Target, a GIY-YIG domain-containing protein from Bacteria candidate phyla: MYYVYVIKSESGRIYVGRTSDLKRRIEEHQNGKNRTTKRMGKIRLIFYEAFLAKEDSIRRERYFKTNPGKKSLKLILRESIMLQSIIK

Starting design, a 77-residue minibinder: SREARIIKKMLKAFGGIMVKIVEKGLTEKQVRRKSKRETMKFLKGAGDDKKDRKLIKSAARKALETLLALAKGDIDD

Predicted starting complex, target first:
Amino acid sequence: MYYVYVIKSESGRIYVGRTSDLKRRIEEHQNGKNRTTKRMGKIRLIFYEAFLAKEDSIRRERYFKTNPGKKSLKLILRESIMLQSIIK
Amino acid sequence: SREARIIKKMLKAFGGIMVKIVEKGLTEKQVRRKSKRETMKFLKGAGDDKKDRKLIKSAARKALETLLALAKGDIDD
Repeated sequence: MYYVYVIKSESGRIYVGRTSDLKRRIEEHQNGKNRTTKRMGKIRLIFYEAFLAKEDSIRRERYFKTNPGKKSLKLILRESIMLQSIIK
Repeated sequence: SREARIIKKMLKAFGGIMVKIVEKGLTEKQVRRKSKRETMKFLKGAGDDKKDRKLIKSAARKALETLLALAKGDIDD
């Protein structure tokens, strides 16, 4: 399976990534081992999608990184984003 | 629980502000005003209950910080 995932920092920063091993990748982010997300501090996985075909995951990650895709994520995840901030 | 009910209602209200940010592009001033208005509604409903008021104030502050971060433009990487 191939995953497109979204993590969020406590400050509200959002990062979109892709991986074939979601558990290991999230551990890397939490341990500060990713150069891009290292500055985000504490992070939490708030959303992921799973794809059978790798190319579908690549196109999906690419979409979520566009301006329309970023807006779509804010709408899809509007309560998940707030929930993570409010409860911790 | 009572706390969970309050949080669920606040998520819906502040989520509505997020929709307006995305659809209309609210300014920081507008986000603060809308957030204050929603917060006041929840505080009015809580009356003099100190636990509810503390929860509402804390949750509203954190929600506002998130909305302001997202209203400043694009989602950061």

The site combines a helical stretch of the target, from K70 to I86, with a neighbouring strand around R13 and I14. At the start, L11, M18, V19 and V22 of binder helix 1 lie along the helical stretch, helix 3 rests mainly against target M82, S85 and I86, and the binder's C-terminal loop reaches the strand. All structures and outcomes here are computed rather than measured, and real binding may differ.

The first candidate changes D to M at position 76, in the binder's loop, and is predicted to be neutral. The aspartate's salt bridge with target R13 gives way to packing against target R13, Y15, T36 and M40, plus a backbone hydrogen bond with I14. Gains and losses seem to cancel, and the starting design remains the parent sequence.

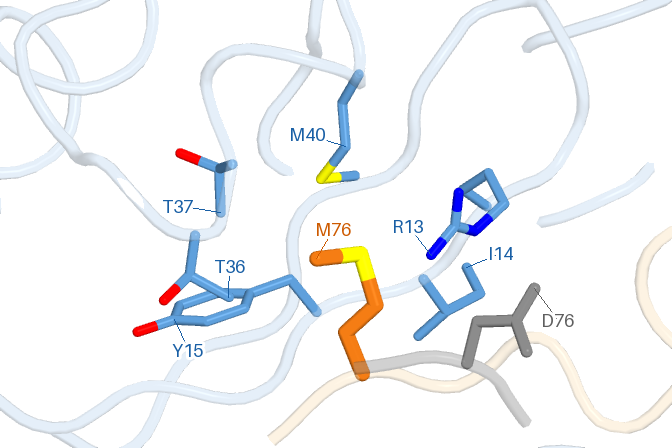
D to M at position 76, with the old side chain in gray, the new one in orange, and target residues including R13, Y15, T36 and M40 in blue. The close-ups each come from a single predicted structure, whose polar contacts are dashed; only those that persist from model to model count as bonds in the text.

E to K at position 65, in helix 3, leaves predicted binding about the same. Neither side chain holds a steady contact with the target, which probably explains why reversing the charge matters so little. The mutation is not kept.

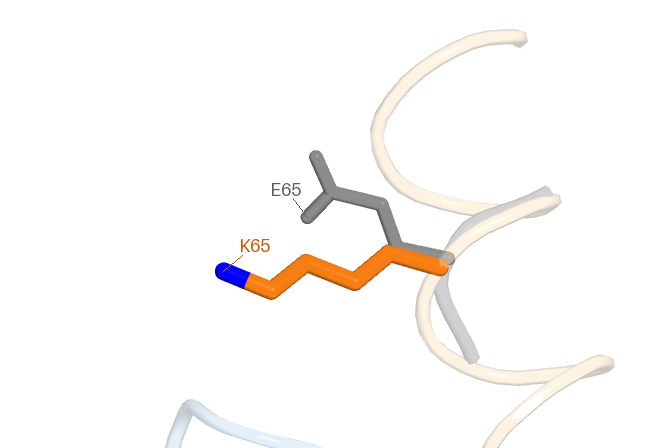
E to K at position 65, with no target residue near enough to be drawn.

With D to F at position 76, the modelled interface improves. The salt bridge to target R13 is replaced by a hydrogen bond from the binder backbone, and the ring settles among target I14, V16, K70, L73 and K74. Aliphatic side chains and lysine stems plausibly make a good home for a nonpolar ring. Binder D74 also gains a salt bridge with target K70, and binder I75 pairs its backbone with that of target I14. This candidate becomes the parent sequence.

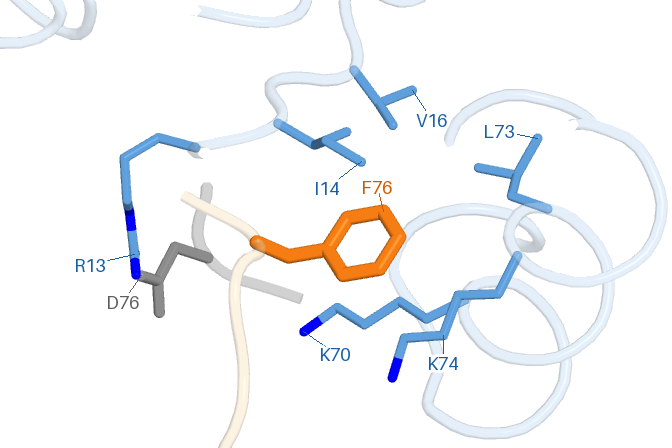
D to F at position 76, with target R13, I14, V16, K70, L73 and K74.

M to R at position 18, in helix 1, is predicted to be strongly deleterious. The methionine lies against target R78 and I81, whereas the arginine variant cannot be placed reliably on the target. A positive charge close to target K74 and R78 is a likely cause. M18 stays.

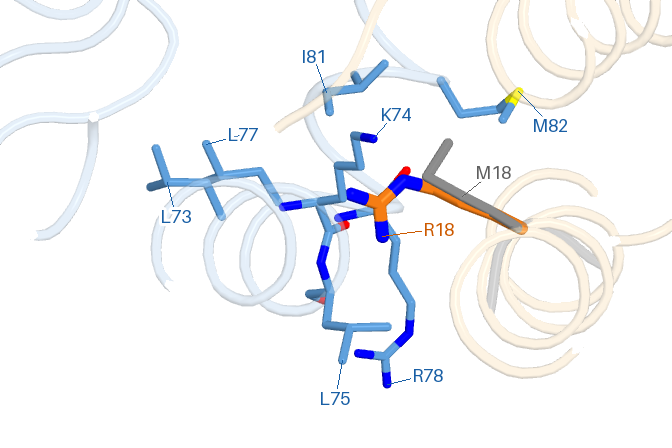
M to R at position 18, overlaid on the parent's pose, with target K74, R78, I81 and M82.

After F to A at position 76, predicted binding is weaker. Alanine makes a backbone hydrogen bond with target I14 but gives up all the ring's packing, and binder D74 loses its links to target R13 and K70. In this parent sequence, the ring appears to help hold the loop in place, and it is retained.

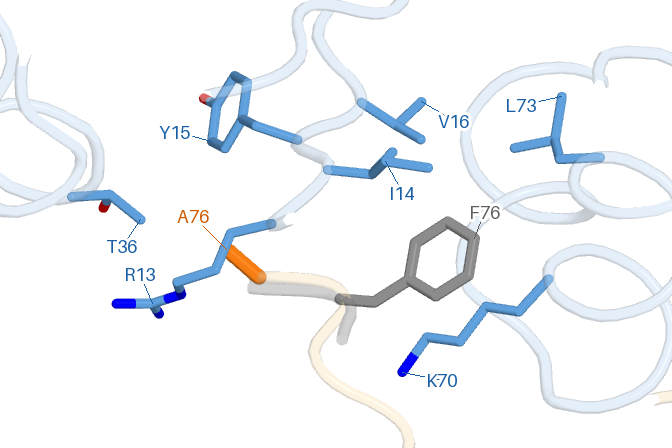
F to A at position 76, with target R13, I14, V16, K70 and L73.

M to Y at position 18 leaves the modelled interface about as good as before. Tyrosine keeps target R78 and I81, adds K74 and M82, and hydrogen bonds to the K74 backbone. However, binder L11, V19 and L67 lose touch with target E79, L75 and M82, respectively. The ring may fit at its neighbours' expense, and the parent sequence is unchanged.

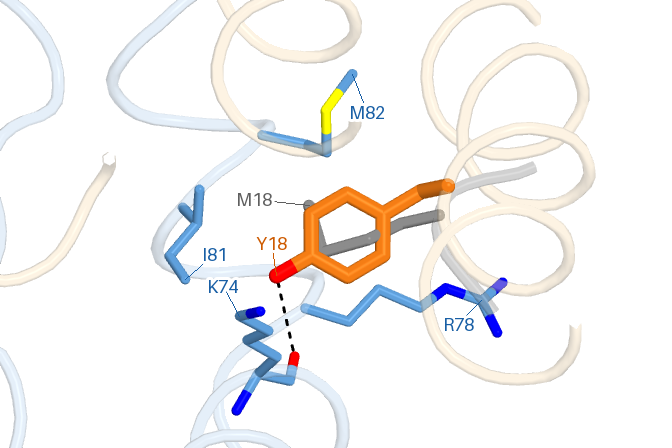
M to Y at position 18, with target K74, R78, I81 and M82.

The next candidate carries L to F at position 11, in helix 1, and the modelled interface deteriorates sharply. Leucine sits among target E79, M82 and L83, while phenylalanine yields no dependable binding arrangement. The rigid ring may be too bulky for this spot, and the candidate is dropped.

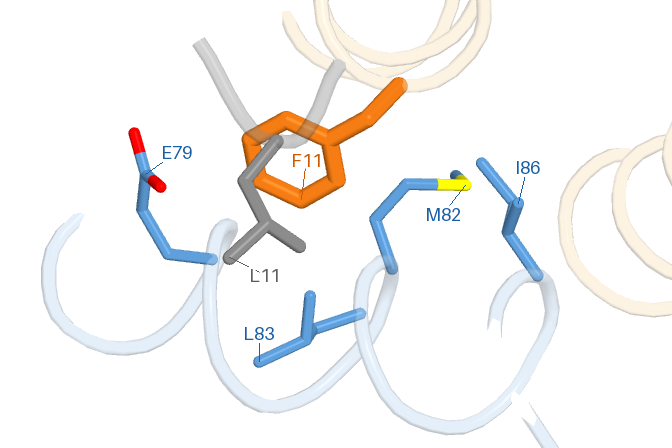
L to F at position 11, with target E79, M82, L83 and I86.

F to Y at position 76 is predicted to be deleterious. Tyrosine leaves the patch around target I14, V16 and L73 to lie against target Y15, and binder D74 loses its bonds to target R13 and K70. The added hydroxyl is perhaps hard to accommodate in that largely nonpolar patch. The parent sequence keeps F76.

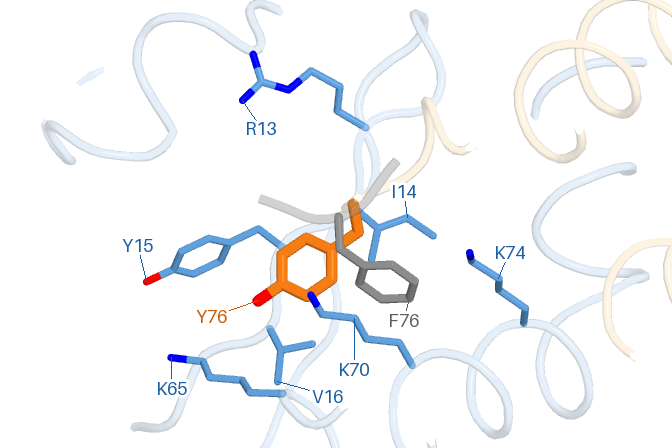
F to Y at position 76, with target R13, I14, Y15, V16, K70 and K74.

Predicted binding is much weaker with L to K at position 11. No trustworthy pose emerges to compare with leucine's packing against target E79, M82 and L83. Lysine could in principle pair with E79, but the cost of burying a charge beside the two hydrophobic residues probably dominates. L11 stays.

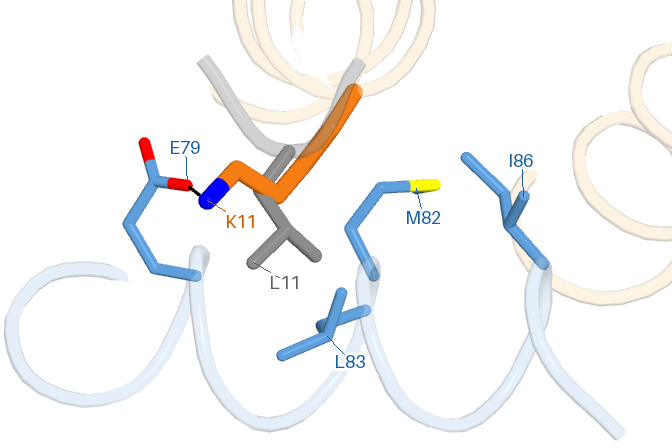
L to K at position 11, with target E79, M82, L83 and I86.

L to Q at position 11 also weakens predicted binding, though less severely. Glutamine touches the same target residues as leucine and adds hydrogen bonds to E79, while binder K62 and T66 lose packing with target S85 and M82, respectively. The new bonds may not repay the cost of taking a polar amide out of water. The mutation is set aside.

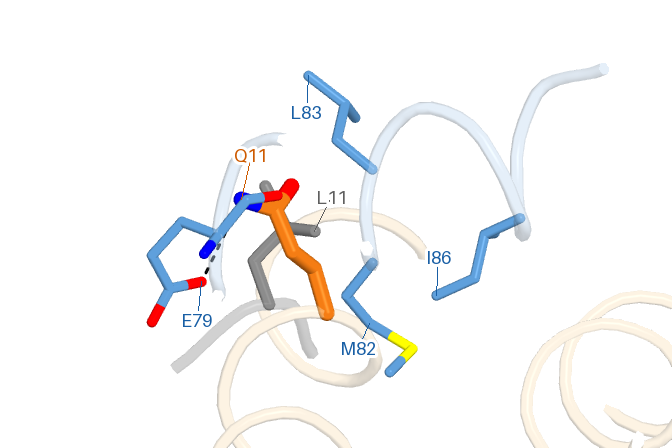
L to Q at position 11, with target E79, M82, L83 and I86.

A to M at position 63, in helix 3, is predicted to be beneficial. Alanine touches target M82 and I86, but methionine touches only M82 here, and some packing is lost elsewhere, including that of binder A59 with target I86. A longer nonpolar side chain might fill the space beside M82 more snugly, but the contacts do not explain the gain. M63 joins F76 in the parent sequence.

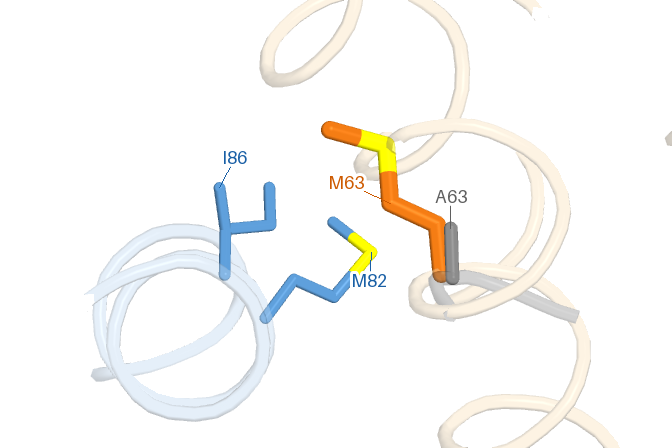
A to M at position 63, with target M82 and I86.

G to S at position 15, in helix 1, makes no clear difference to predicted binding. Glycine only grazes target R78 and M82, whereas serine rests against R78 and E79. Binder L11 and V19 lose their respective contacts with target E79 and R78, so the packing seems merely redistributed. G15 remains.

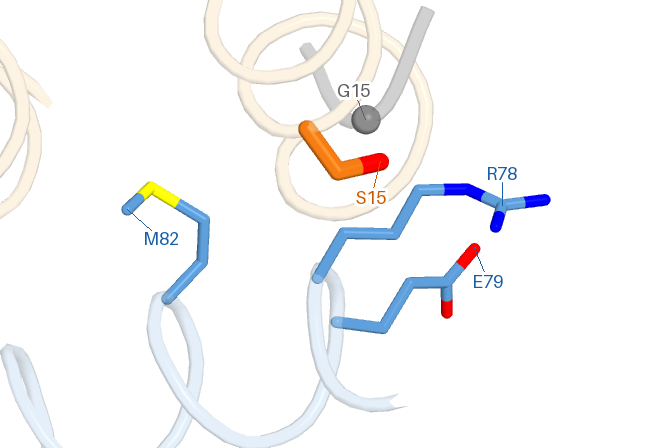
G to S at position 15, with target R78, E79 and M82.

The candidate with K to R at position 12, also in helix 1, is predicted to be neutral. Both side chains are positive and make only glancing contact with target E79, so little changes at the interface. It is not carried forward.

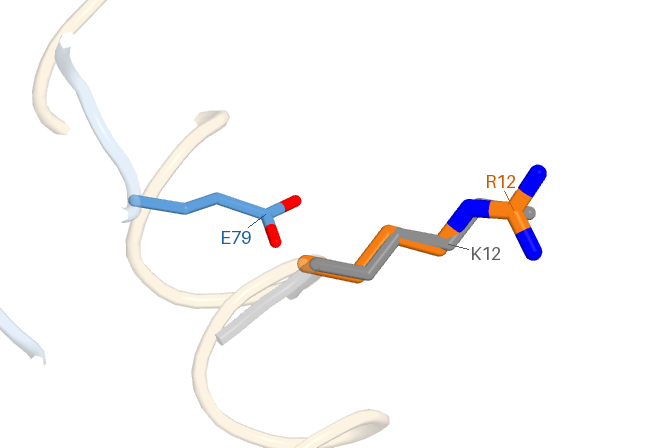
K to R at position 12, with target E79.

F to A at position 76, now made in the parent sequence containing M63, leaves predicted binding about level. The ring's packing is again lost, as is a salt bridge from binder D77 to target R13. Alanine bonds to the backbone of target I14 and touches Y15, while binder M18, K62 and T66 gain contacts with target K74, S85 and K8, respectively. These may compensate, suggesting that the ring's value depends on the rest of the binder. F76 is kept.

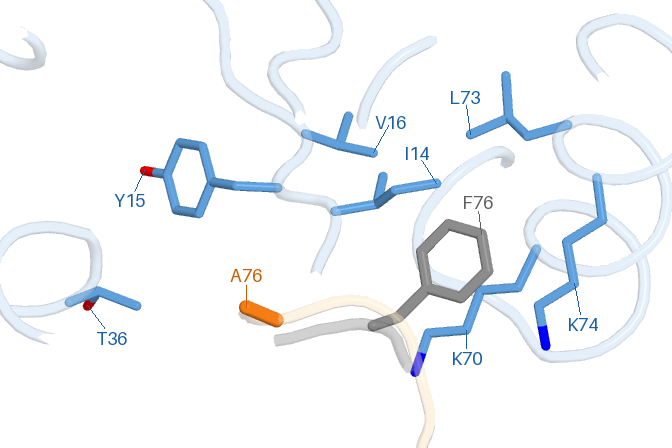
F to A at position 76, with target I14, Y15, V16, K70, L73 and K74.

When M to R at position 18 is repeated in this parent sequence, the modelled interface deteriorates severely. Methionine lies against target R78, and the arginine variant once more has no reliable placement. This fits the idea of repulsion from the target's basic residues, and the mutation is discarded.

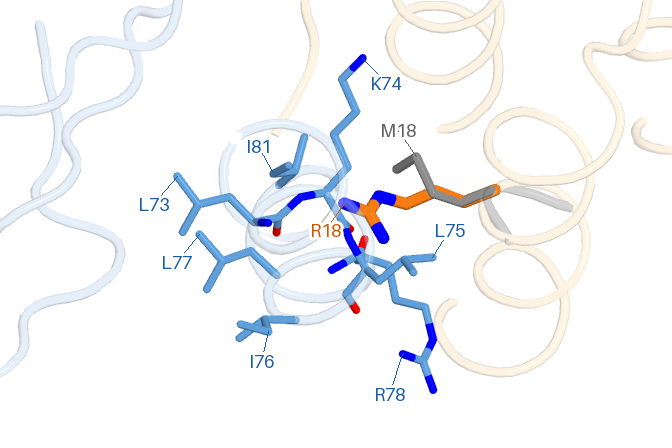
M to R at position 18, overlaid on the parent's pose, with target K74, L75, R78 and I81.

With M to L at position 18, predicted binding is stronger. Where methionine touches only target R78, leucine reaches K74, R78 and I81. Its branched, less flexible side chain probably fits well against the isoleucine and the hydrocarbon stems of the two basic residues. Binder I75 also gains contact with target G12. L18 enters the parent sequence.

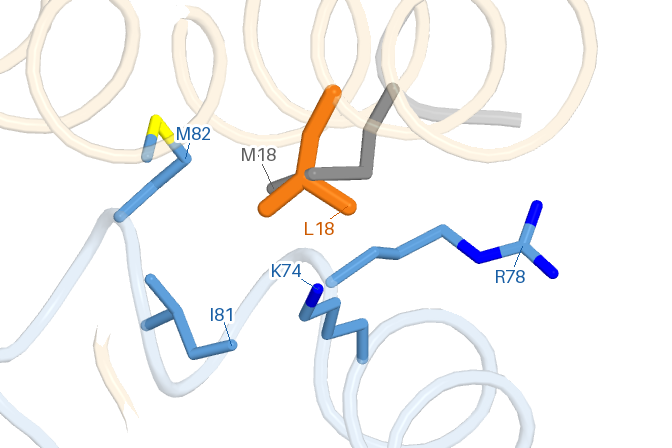
M to L at position 18, with target K74, R78, I81 and M82.

L to V at position 11 is predicted to be neutral. Valine preserves leucine's packing with target E79, M82 and L83, suggesting that a smaller aliphatic side chain is enough here. The parent sequence retains L11.

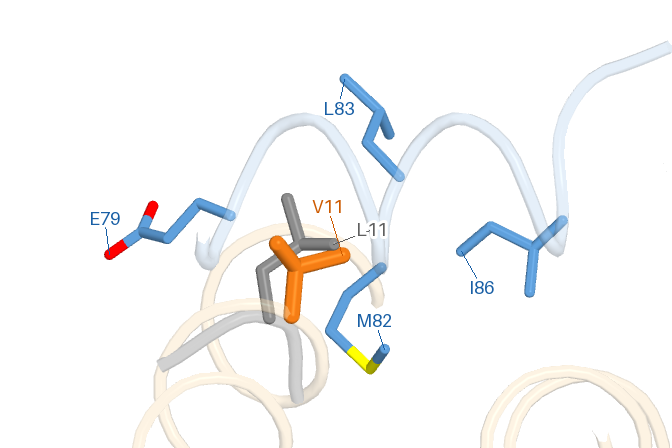
L to V at position 11, with target E79, M82, L83 and I86.

The best design overall: SREARIIKKMLKAFGGILVKIVEKGLTEKQVRRKSKRETMKFLKGAGDDKKDRKLIKSAARKMLETLLALAKGDIFD

It carries M to L at position 18, A to M at position 63 and D to F at position 76. Its predicted binding is far stronger than that of the starting design, and its interface is modelled with confidence.

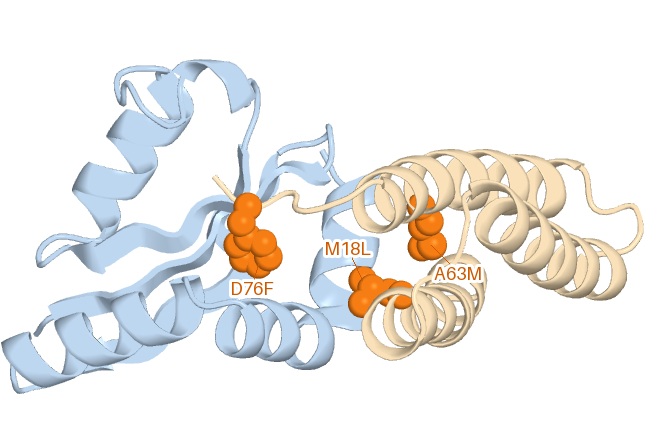
The final complex, with the target in pale blue, the binder in pale orange and the changed side chains L18, M63 and F76 as orange spheres.

The predictions favor a binder that covers the target's helical stretch with nonpolar side chains. On helix 1, position 11 prefers leucine or valine against target E79, M82 and L83. Position 18 does best with leucine against target K74, R78 and I81, although methionine and tyrosine are tolerated. Binder I7, F14, V19 and V22 extend this face. On helix 3, methionine is favored over alanine at position 63, where it joins binder T66 and L67 around target M82.

In the loop, the predictions favor phenylalanine at position 76, set against target I14, V16 and L73, although alanine matches it in one background. Around it, the binder backbone pairs with target I14, and binder D74 and D77 form salt bridges with target K70 and R13, respectively. The mutations tried at binder positions 12, 15 and 65 make little difference. The choices to avoid most are a positive charge at position 11 or 18 and phenylalanine at 11, followed by glutamine at 11 and tyrosine at 76.